# Nanobody substitutions at the surface of a DUF4145 protein

The nanobody covered a largely helical surface of a DUF4145 domain-containing protein from Pseudomonadota, where nonpolar side chains and loop glycines lay among charged residues. All structures and binding effects reported here were computed, and none was measured.

Target sequence: MYPVVGSVVPANPDMSDDIRRDYEEAGAILNQSPRGAAALLRLAIQKLCKELGQPGENINEDIKSLVAAGLDARVQQSLDAVRVIGNSAVHPGKIDIRDDRATAEALFKLLNLIVDKTISEPKHIKEIYESLPENLREAIAKRDTPKS

Starting nanobody: QVQLVESGGGSVQAGGSLRLSCAASGTIDSIKSLGWFRQAPGKEREGVAALLRKIGSTYYADSVKGRFTVSLDNAKNTVYLQMNSLKPEDTALYYCAAADSIAPVKRSDDGFLYWGQGTQVTVSA

Predicted structure:
């Protein structure tokens, strides 16, 4: 699917309205202000971390704690990639607009990934299981019940 | 699967305290999140408090922060909700819930797969 304006992927439909508003605003301003888009996306991720029981004050610490609690480690890998992109450490003191855009694009993907792993994926698994005929659900439950 | 059984509900006057308990049994080793939700008449169910089992971190809705405390007794596989300084607006059916994932508590119960039957809390003025 090709983005229309701002070259962004669509927001995960399971985002809360507050977070989705920030996501969509970031997409609308991405071309004009990649740094502004990145800031909005960091705010949205902080809000999501707060919804997941974290302080919502430091994305790095919040994600580290969530992974320690059992969140998919690929979320940490994605955050590490965003930090490398945003830190372009080989050019301290220089601003490169392409680095800011790449950072924003990675942040769009990171936010969608967190929503997917915490809401969408569990919900989809539940829906698949509940759509099975009752006799198949009973057979699976019988197979998966520990024998003592 | 996981079974959750709540207890401790009842009636109390404003300013009073109650402690809700939720005993978990079954295949509980997979549980990553434990939480308390409540539903007042005519309102949508809302998250009240939650705990991440492995690291012990806790979440509270703004409306209960400082008044409610969630805790876990691993030896008994029991999660508690200590409710102090109760107000009439705390009146609701309270549910214990559990998730196999890190799940948001504030706005959605879609990530919580296992639910108790609920215990009524009534706070009179």
């Amino acid at each position: 699917m090709y983005p229309v304006v701002g070259s962004v992927v669509p927001a995960n439909p399971d985002m809360s309205d507050d977070i989705r508003r920030d996501y969509e605003e970031a997409g609308a301003i991405l071309n004009q202000s990649p740094r502004g888009a990145a800031a909005l996306l960091r705010l949205a991720i902080q809000k999501l971390c707060k919804e997941l029981g974290q302080p919502g004050e430091n994305i790095n610490e919040d994600i580290k704690s969530l992974v320690a609690a059992g969140l998919d480690a690929r979320v940490q890998q994605s955050l590490d990639a965003v930090r490398v992109i945003g830190n372009s450490a080989v050019h301290p003191g220089k601003i490169d607009i392409r680095d800011d855009r790449a950072t924003a694009e990675a942040l769009f993907k990171l936010l969608n990934l967190i929503v997917d792993k915490t809401i969408s994926e569990p919900k989809h698994i539940k829906e698949i299981y509940e759509s099975l005929p009752e006799n198949l659900r009973e057979a699976i439950a019988k197979r998966d019940t520990p024998k003592s | 699967q996981v079974q959750l059984v709540e207890s401790g509900g009842g009636s109390v006057q404003a300013g009073g305290s109650l402690r809700l308990s939720c005993a978990a049994s079954g295949t509980i080793d997979s549980i990553k999140s434990l939480g308390w939700f409540r539903q007042a008449p005519g309102k949508e169910r809302e998250g009240v408090a939650a705990l991440l089992r492995k690291i012990g971190s806790t979440y509270y809705a703004d409306s209960v922060k400082g008044r409610f405390t969630v805790s876990l007794d691993n030896a008994k596989n029991t999660v508690y909700l200590q409710m102090n300084s109760l107000k009439p607006e705390d009146t609701a059916l309270y549910y214990c819930a559990a998730a196999d994932s890190i799940a948001p508590v504030k706005r959605s119960d879609d990530g919580f797969l296992y639910w108790g039957q609920g215990t009524q809390v009534t706070v009179s003025a």

Numbering runs sequentially along each chain, not by an antibody scheme, and residues belong to the binder unless assigned to the target. Initially, CDR1 touched target Gly70, CDR2 gathered around target Ala69, and CDR3 reached target Ser16, Glu51, Leu71, Ile119 and Lys126. Each trial modified the parent, the best design up to that point.

## Trial 1: alanine in place of Ile55, serine in place of Pro104

Versus the parent, the Ala55/Ser104 variant was predicted to bind far worse. Ile55 in CDR2 had rested against target Ser65, Ala68 and Ala69, and Pro104 in CDR3 against target Glu51, Leu52 and Ile119. No reliable complex emerged, possibly because both substitutions removed nonpolar surface.

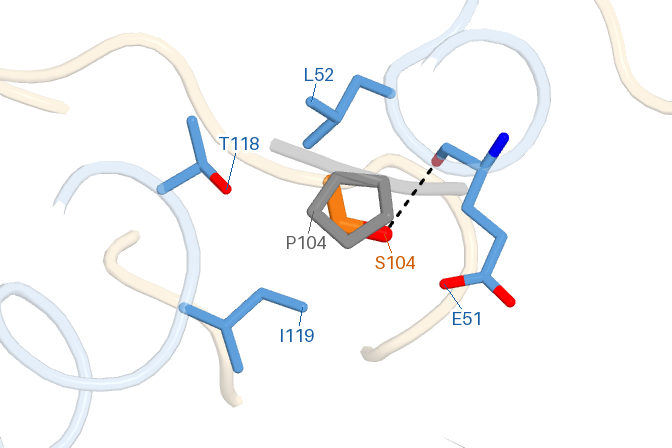
Serine (orange) in place of Pro104 (gray), with target Glu51, Leu52 and Ile119 (blue). These views use one predicted model apiece and draw its polar contacts as dashes; the description keeps to bonds found in a majority of the models.

## Trial 2: phenylalanine in place of Tyr59, aspartate in place of Pro104

With Phe59 and Asp104, the binder was predicted to underperform the parent. Phe59 in CDR2 still touched target Gly53 and added target Leu52. Asp104 lost proline's contacts with target Leu52 and Ile119 and brought a negative charge near target Glu51. Repulsion was a plausible cause, although neither substitution was isolated.

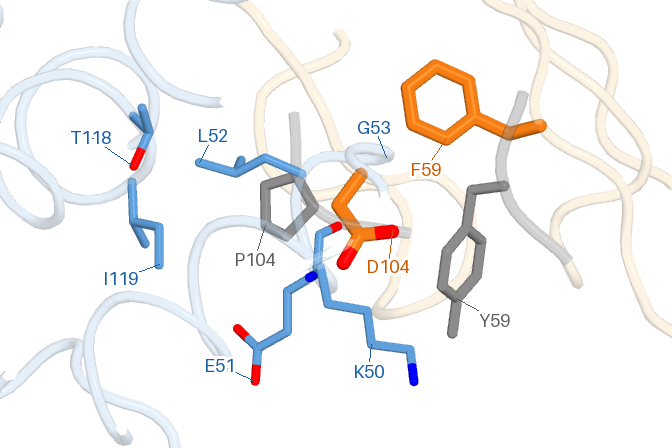
Aspartate in place of Pro104 and phenylalanine in place of Tyr59, with target Glu51, Leu52 and Gly53.

## Trial 3: glutamate in place of Asp110

The Glu110 variant was predicted to be affinity-preserving, and the parent was retained. Asp110 in CDR3 had no persistent partner, and the longer glutamate only grazed target Ile119 and Lys123, apparently adding little.

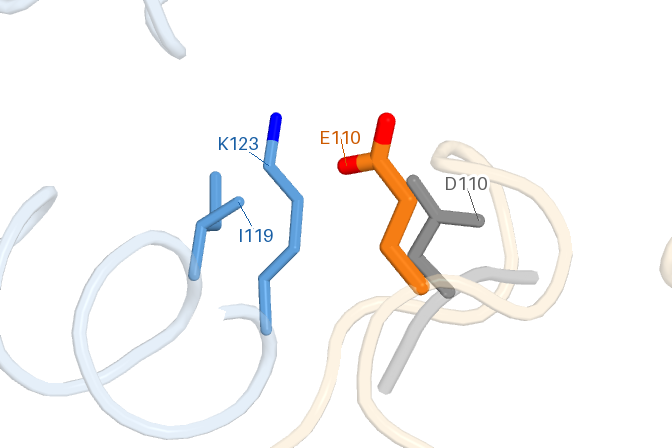
Glutamate in place of Asp110, with target Ile119 and Lys123.

## Trial 4: isoleucine in place of Leu52, lysine in place of Tyr59

Compared with the parent, the Ile52/Lys59 variant was predicted to bind worse. These CDR2 positions had leaned on target Ala69 and Gly53, respectively, but both replacements made only glancing contacts. Ile55 also lost target Ser65 and Ala68, suggesting that a loosened CDR2 outweighed gains elsewhere.

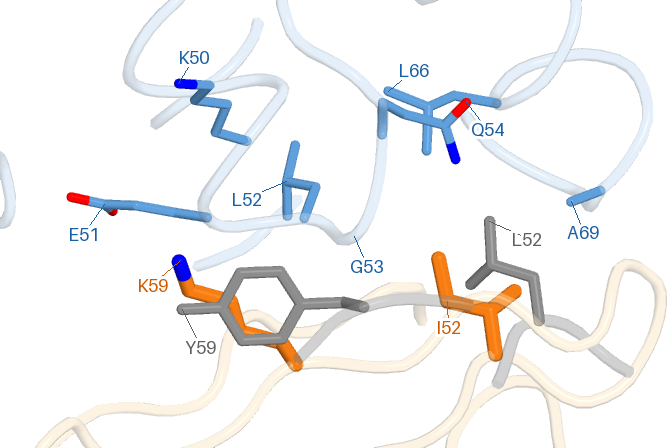
Isoleucine in place of Leu52 and lysine in place of Tyr59, with target Glu51, Gly53 and Ala69.

## Trial 5: glycine in place of Lys32

With Gly32, the binder fell far below the parent in predicted binding. Lys32 in CDR1 had lain against target Gly70, and the variant could not be placed reliably. Glycine may have both removed that packing and made the loop too flexible.

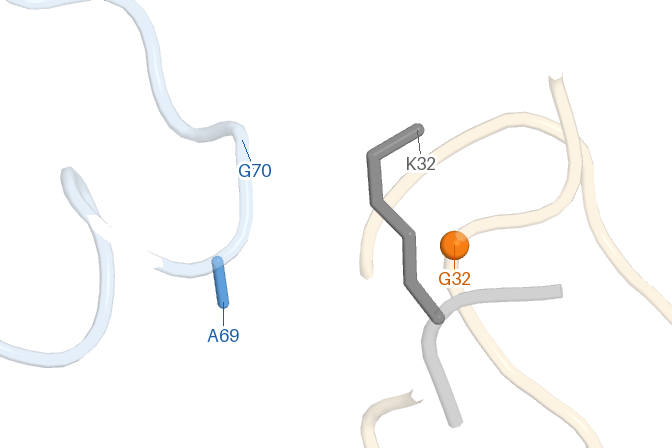
Glycine in place of Lys32, with target Ala69 and Gly70.

## Trial 6: glutamate in place of Arg107

The Glu107 variant was predicted to be affinity-enhancing and became the parent. Arg107 in CDR3 had formed a salt bridge with target Glu51 and a hydrogen bond to the backbone of target Asp14. Glutamate merely brushed target Ser16, Asp17 and Asp18, which did not explain the gain. New packing elsewhere, including Tyr59 against target Glu51 and Ile102 against target Thr118, may have contributed.

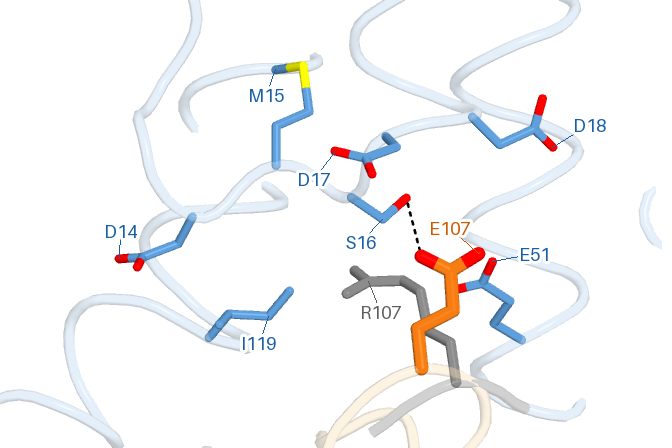
Glutamate in place of Arg107, with target Asp14, Ser16, Asp17 and Glu51.

## Trial 7: threonine in place of Ser57, asparagine in place of Leu113

Versus the parent, the Thr57/Asn113 variant was predicted to bind far worse. Thr57 in CDR2 stayed against target Gly53 but lost serine's hydrogen bond to target Gln54. In CDR3, polar Asn113 gave up leucine's packing against target Lys126 and Tyr129, and the backbone of Phe112 lost its hydrogen bond to that lysine. Either site could have been responsible.

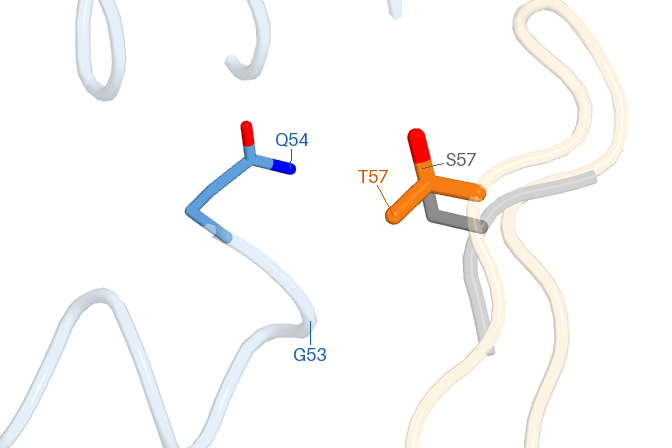
Threonine in place of Ser57, with target Gly53 and Gln54.

## Trial 8: leucine in place of Ile102

With Leu102, the binder was predicted to underperform the parent by a wide margin. Ile102 in CDR3 had nestled among target Leu52, Ala69, Gly70, Leu71 and Thr118. Leucine, similarly hydrophobic but branched farther from the backbone, gave no dependable complex, suggesting that shape mattered here.

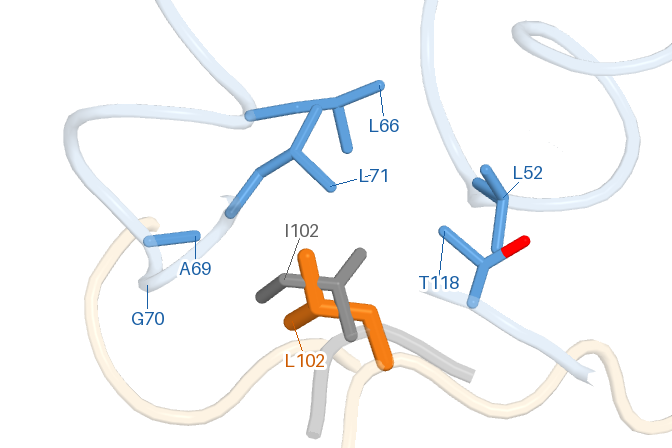
Leucine in place of Ile102, with target Leu52, Ala69, Leu71 and Thr118.

## Trial 9: phenylalanine in place of Ser57, valine in place of Ile102

The Phe57/Val102 variant was predicted to be strongly affinity-lowering, and its placement was uncertain. Phenylalanine added bulk and could not reproduce serine's hydrogen bond to target Gln54, while valine shortened the side chain facing target Leu71. This trial did not separate their effects.

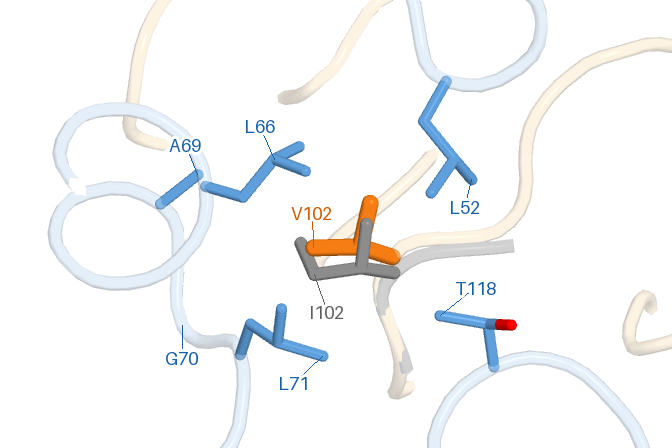
Valine in place of Ile102, overlaid on the parent's pose, with target Ala69, Gly70 and Leu71.

## Trial 10: threonine in place of Ile55, valine in place of Gly111

Relative to the parent, the Thr55/Val111 variant was predicted to bind better, and both substitutions were carried forward. Thr55 kept target Ala69 but lost target Ser65 and Ala68. In CDR3, Gly111 had only skimmed target Pro122, whereas valine settled against target Ile119 and Pro122. The backbone of Asp110 also gained a hydrogen bond to target Lys126. The added nonpolar packing plausibly helped, but neither substitution was tested alone.

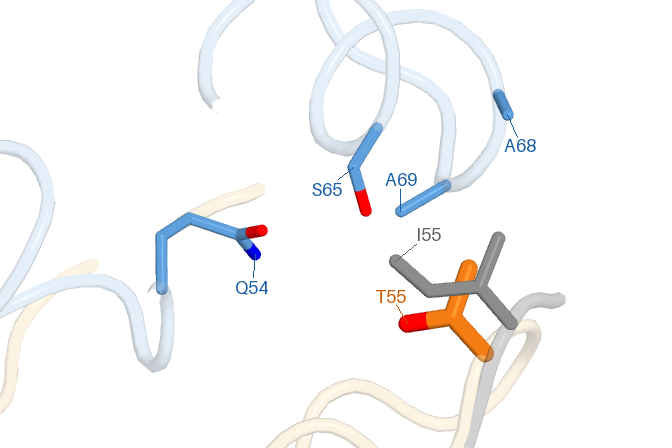
Threonine in place of Ile55, with target Ser65, Ala68 and Ala69.

## Trial 11: arginine in place of Glu107

With Arg107 restored, the binder was predicted to underperform the parent. Glu107 had touched target Ser16 and hydrogen-bonded to the backbone of target Asp17, despite their like charges. Arginine instead reached target Asp14 and Ile119, while Tyr59 lost its packing, and Lys106 its salt bridge, with target Glu51. As in trial 6, the effect may have been indirect.

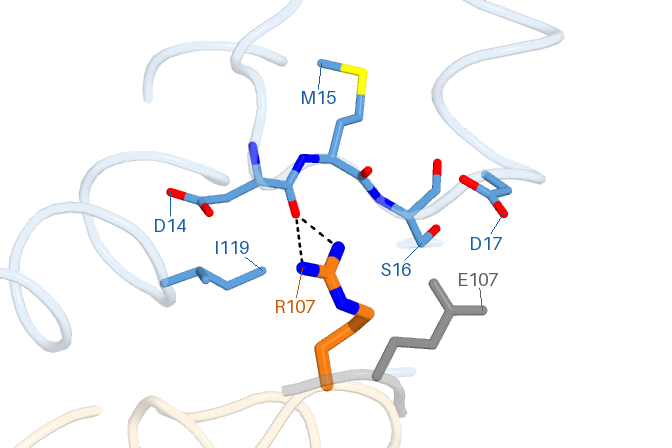
Arginine in place of Glu107, with target Asp14, Ser16, Asp17 and Ile119.

## Trial 12: leucine in place of both Ser101 and Ile102

The Leu101/Leu102 variant was predicted to lower affinity sharply. The original CDR3 residues had contacted target Pro122 and target Ala69 through Leu71, respectively, and the variant found no convincing bound arrangement. Leu102 alone had behaved similarly, so the effect of Leu101 remained unknown.

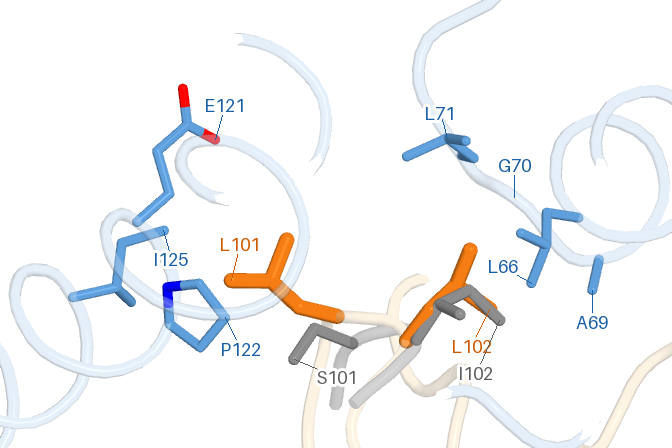
Leucine in place of Ser101 and Ile102, with target Ala69, Leu71 and Pro122.

## Trial 13: asparagine in place of Gly26, valine in place of Ile102

Versus the parent, the Asn26/Val102 variant was predicted to bind better, and both substitutions were kept. Gly26 in CDR1 had grazed target Pro146, and asparagine made no lasting contact. Valine, β-branched like isoleucine, preserved packing against target Ala69, Gly70 and Leu71. These contacts left the gain unexplained, but tolerance of valine pointed toward Phe57 as the likelier problem in trial 9.

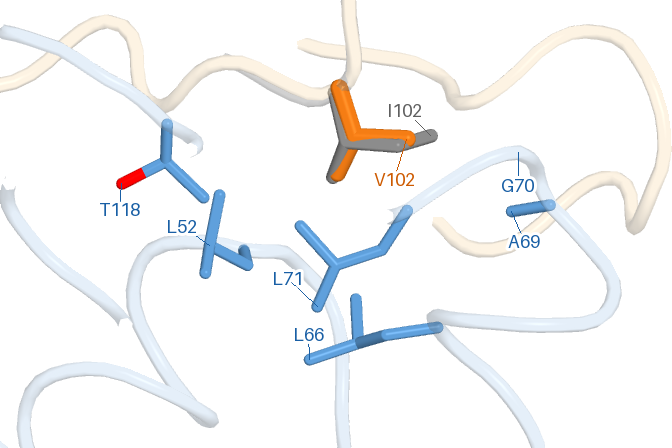
Valine in place of Ile102, with target Ala69, Gly70 and Leu71.

## Trial 14: alanine in place of Tyr59

With Ala59, the binder matched the parent in predicted binding and was not adopted. Alanine still touched target Glu51, so the aromatic ring appeared dispensable. New hydrogen bonds to the backbones of target Gly70 and Glu51 may have offset lost salt bridges to target Glu51 and Lys123.

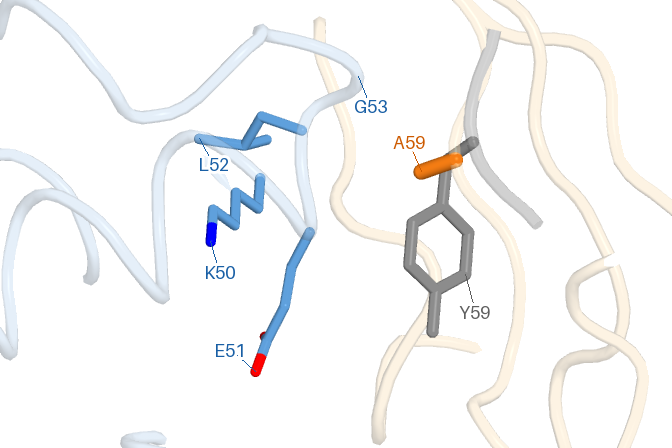
Alanine in place of Tyr59, with target Glu51 and Gly53.

## Trial 15: histidine in place of Leu52, phenylalanine in place of Lys54

The His52/Phe54 variant was predicted to be strongly affinity-lowering. Both original CDR2 side chains had met target Ala69, and the variant yielded no trustworthy complex. Two rigid rings may have crowded this part of the target helix.

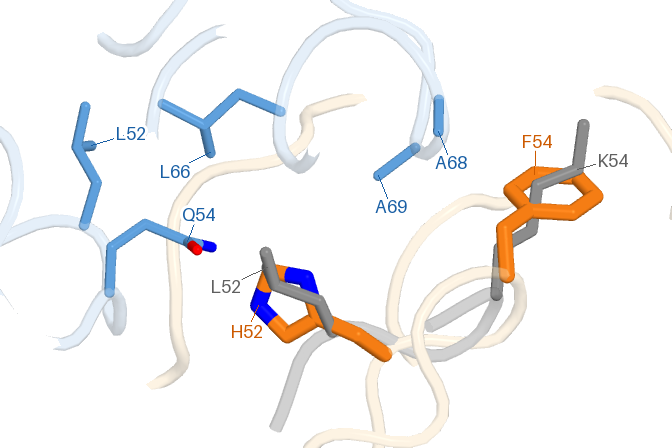
Histidine in place of Leu52 and phenylalanine in place of Lys54, with target Leu66, Ala68 and Ala69.

## Final design and target preferences

The best design came from trial 13 and carried Asn26, Thr55, Val102, Glu107 and Val111. It was predicted to bind far better than the starting nanobody, with a confidently modelled interface.

Final nanobody: QVQLVESGGGSVQAGGSLRLSCAASNTIDSIKSLGWFRQAPGKEREGVAALLRKTGSTYYADSVKGRFTVSLDNAKNTVYLQMNSLKPEDTALYYCAAADSVAPVKESDDVFLYWGQGTQVTVSA

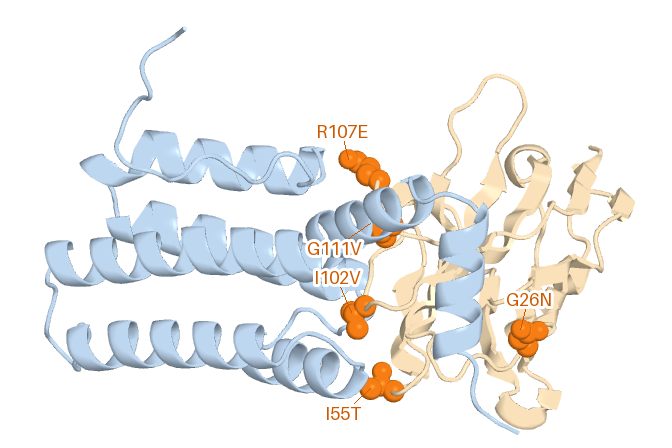
The final complex, with the target pale blue, the binder pale orange and substituted side chains as orange spheres.

The predictions favored close packing around target Ala69 through Leu71, supplied by Lys32, Leu52, Lys54 and a β-branched valine or isoleucine at position 102. They also favored nonpolar cover of target Ile119, Pro122 and Lys126 by Pro104, Val111 and Leu113, and a small Ser57 hydrogen-bonded to target Gln54. Glutamate was preferred to arginine at position 107 despite its acidic surroundings, while position 59 tolerated alanine and position 110 glutamate.

The clearest predicted liabilities were glycine at position 32 and leucine at 102. On the weaker evidence of paired substitutions, the predictions also argued against rings at 52, 54 or 57, serine or aspartate at 104, and asparagine at 113.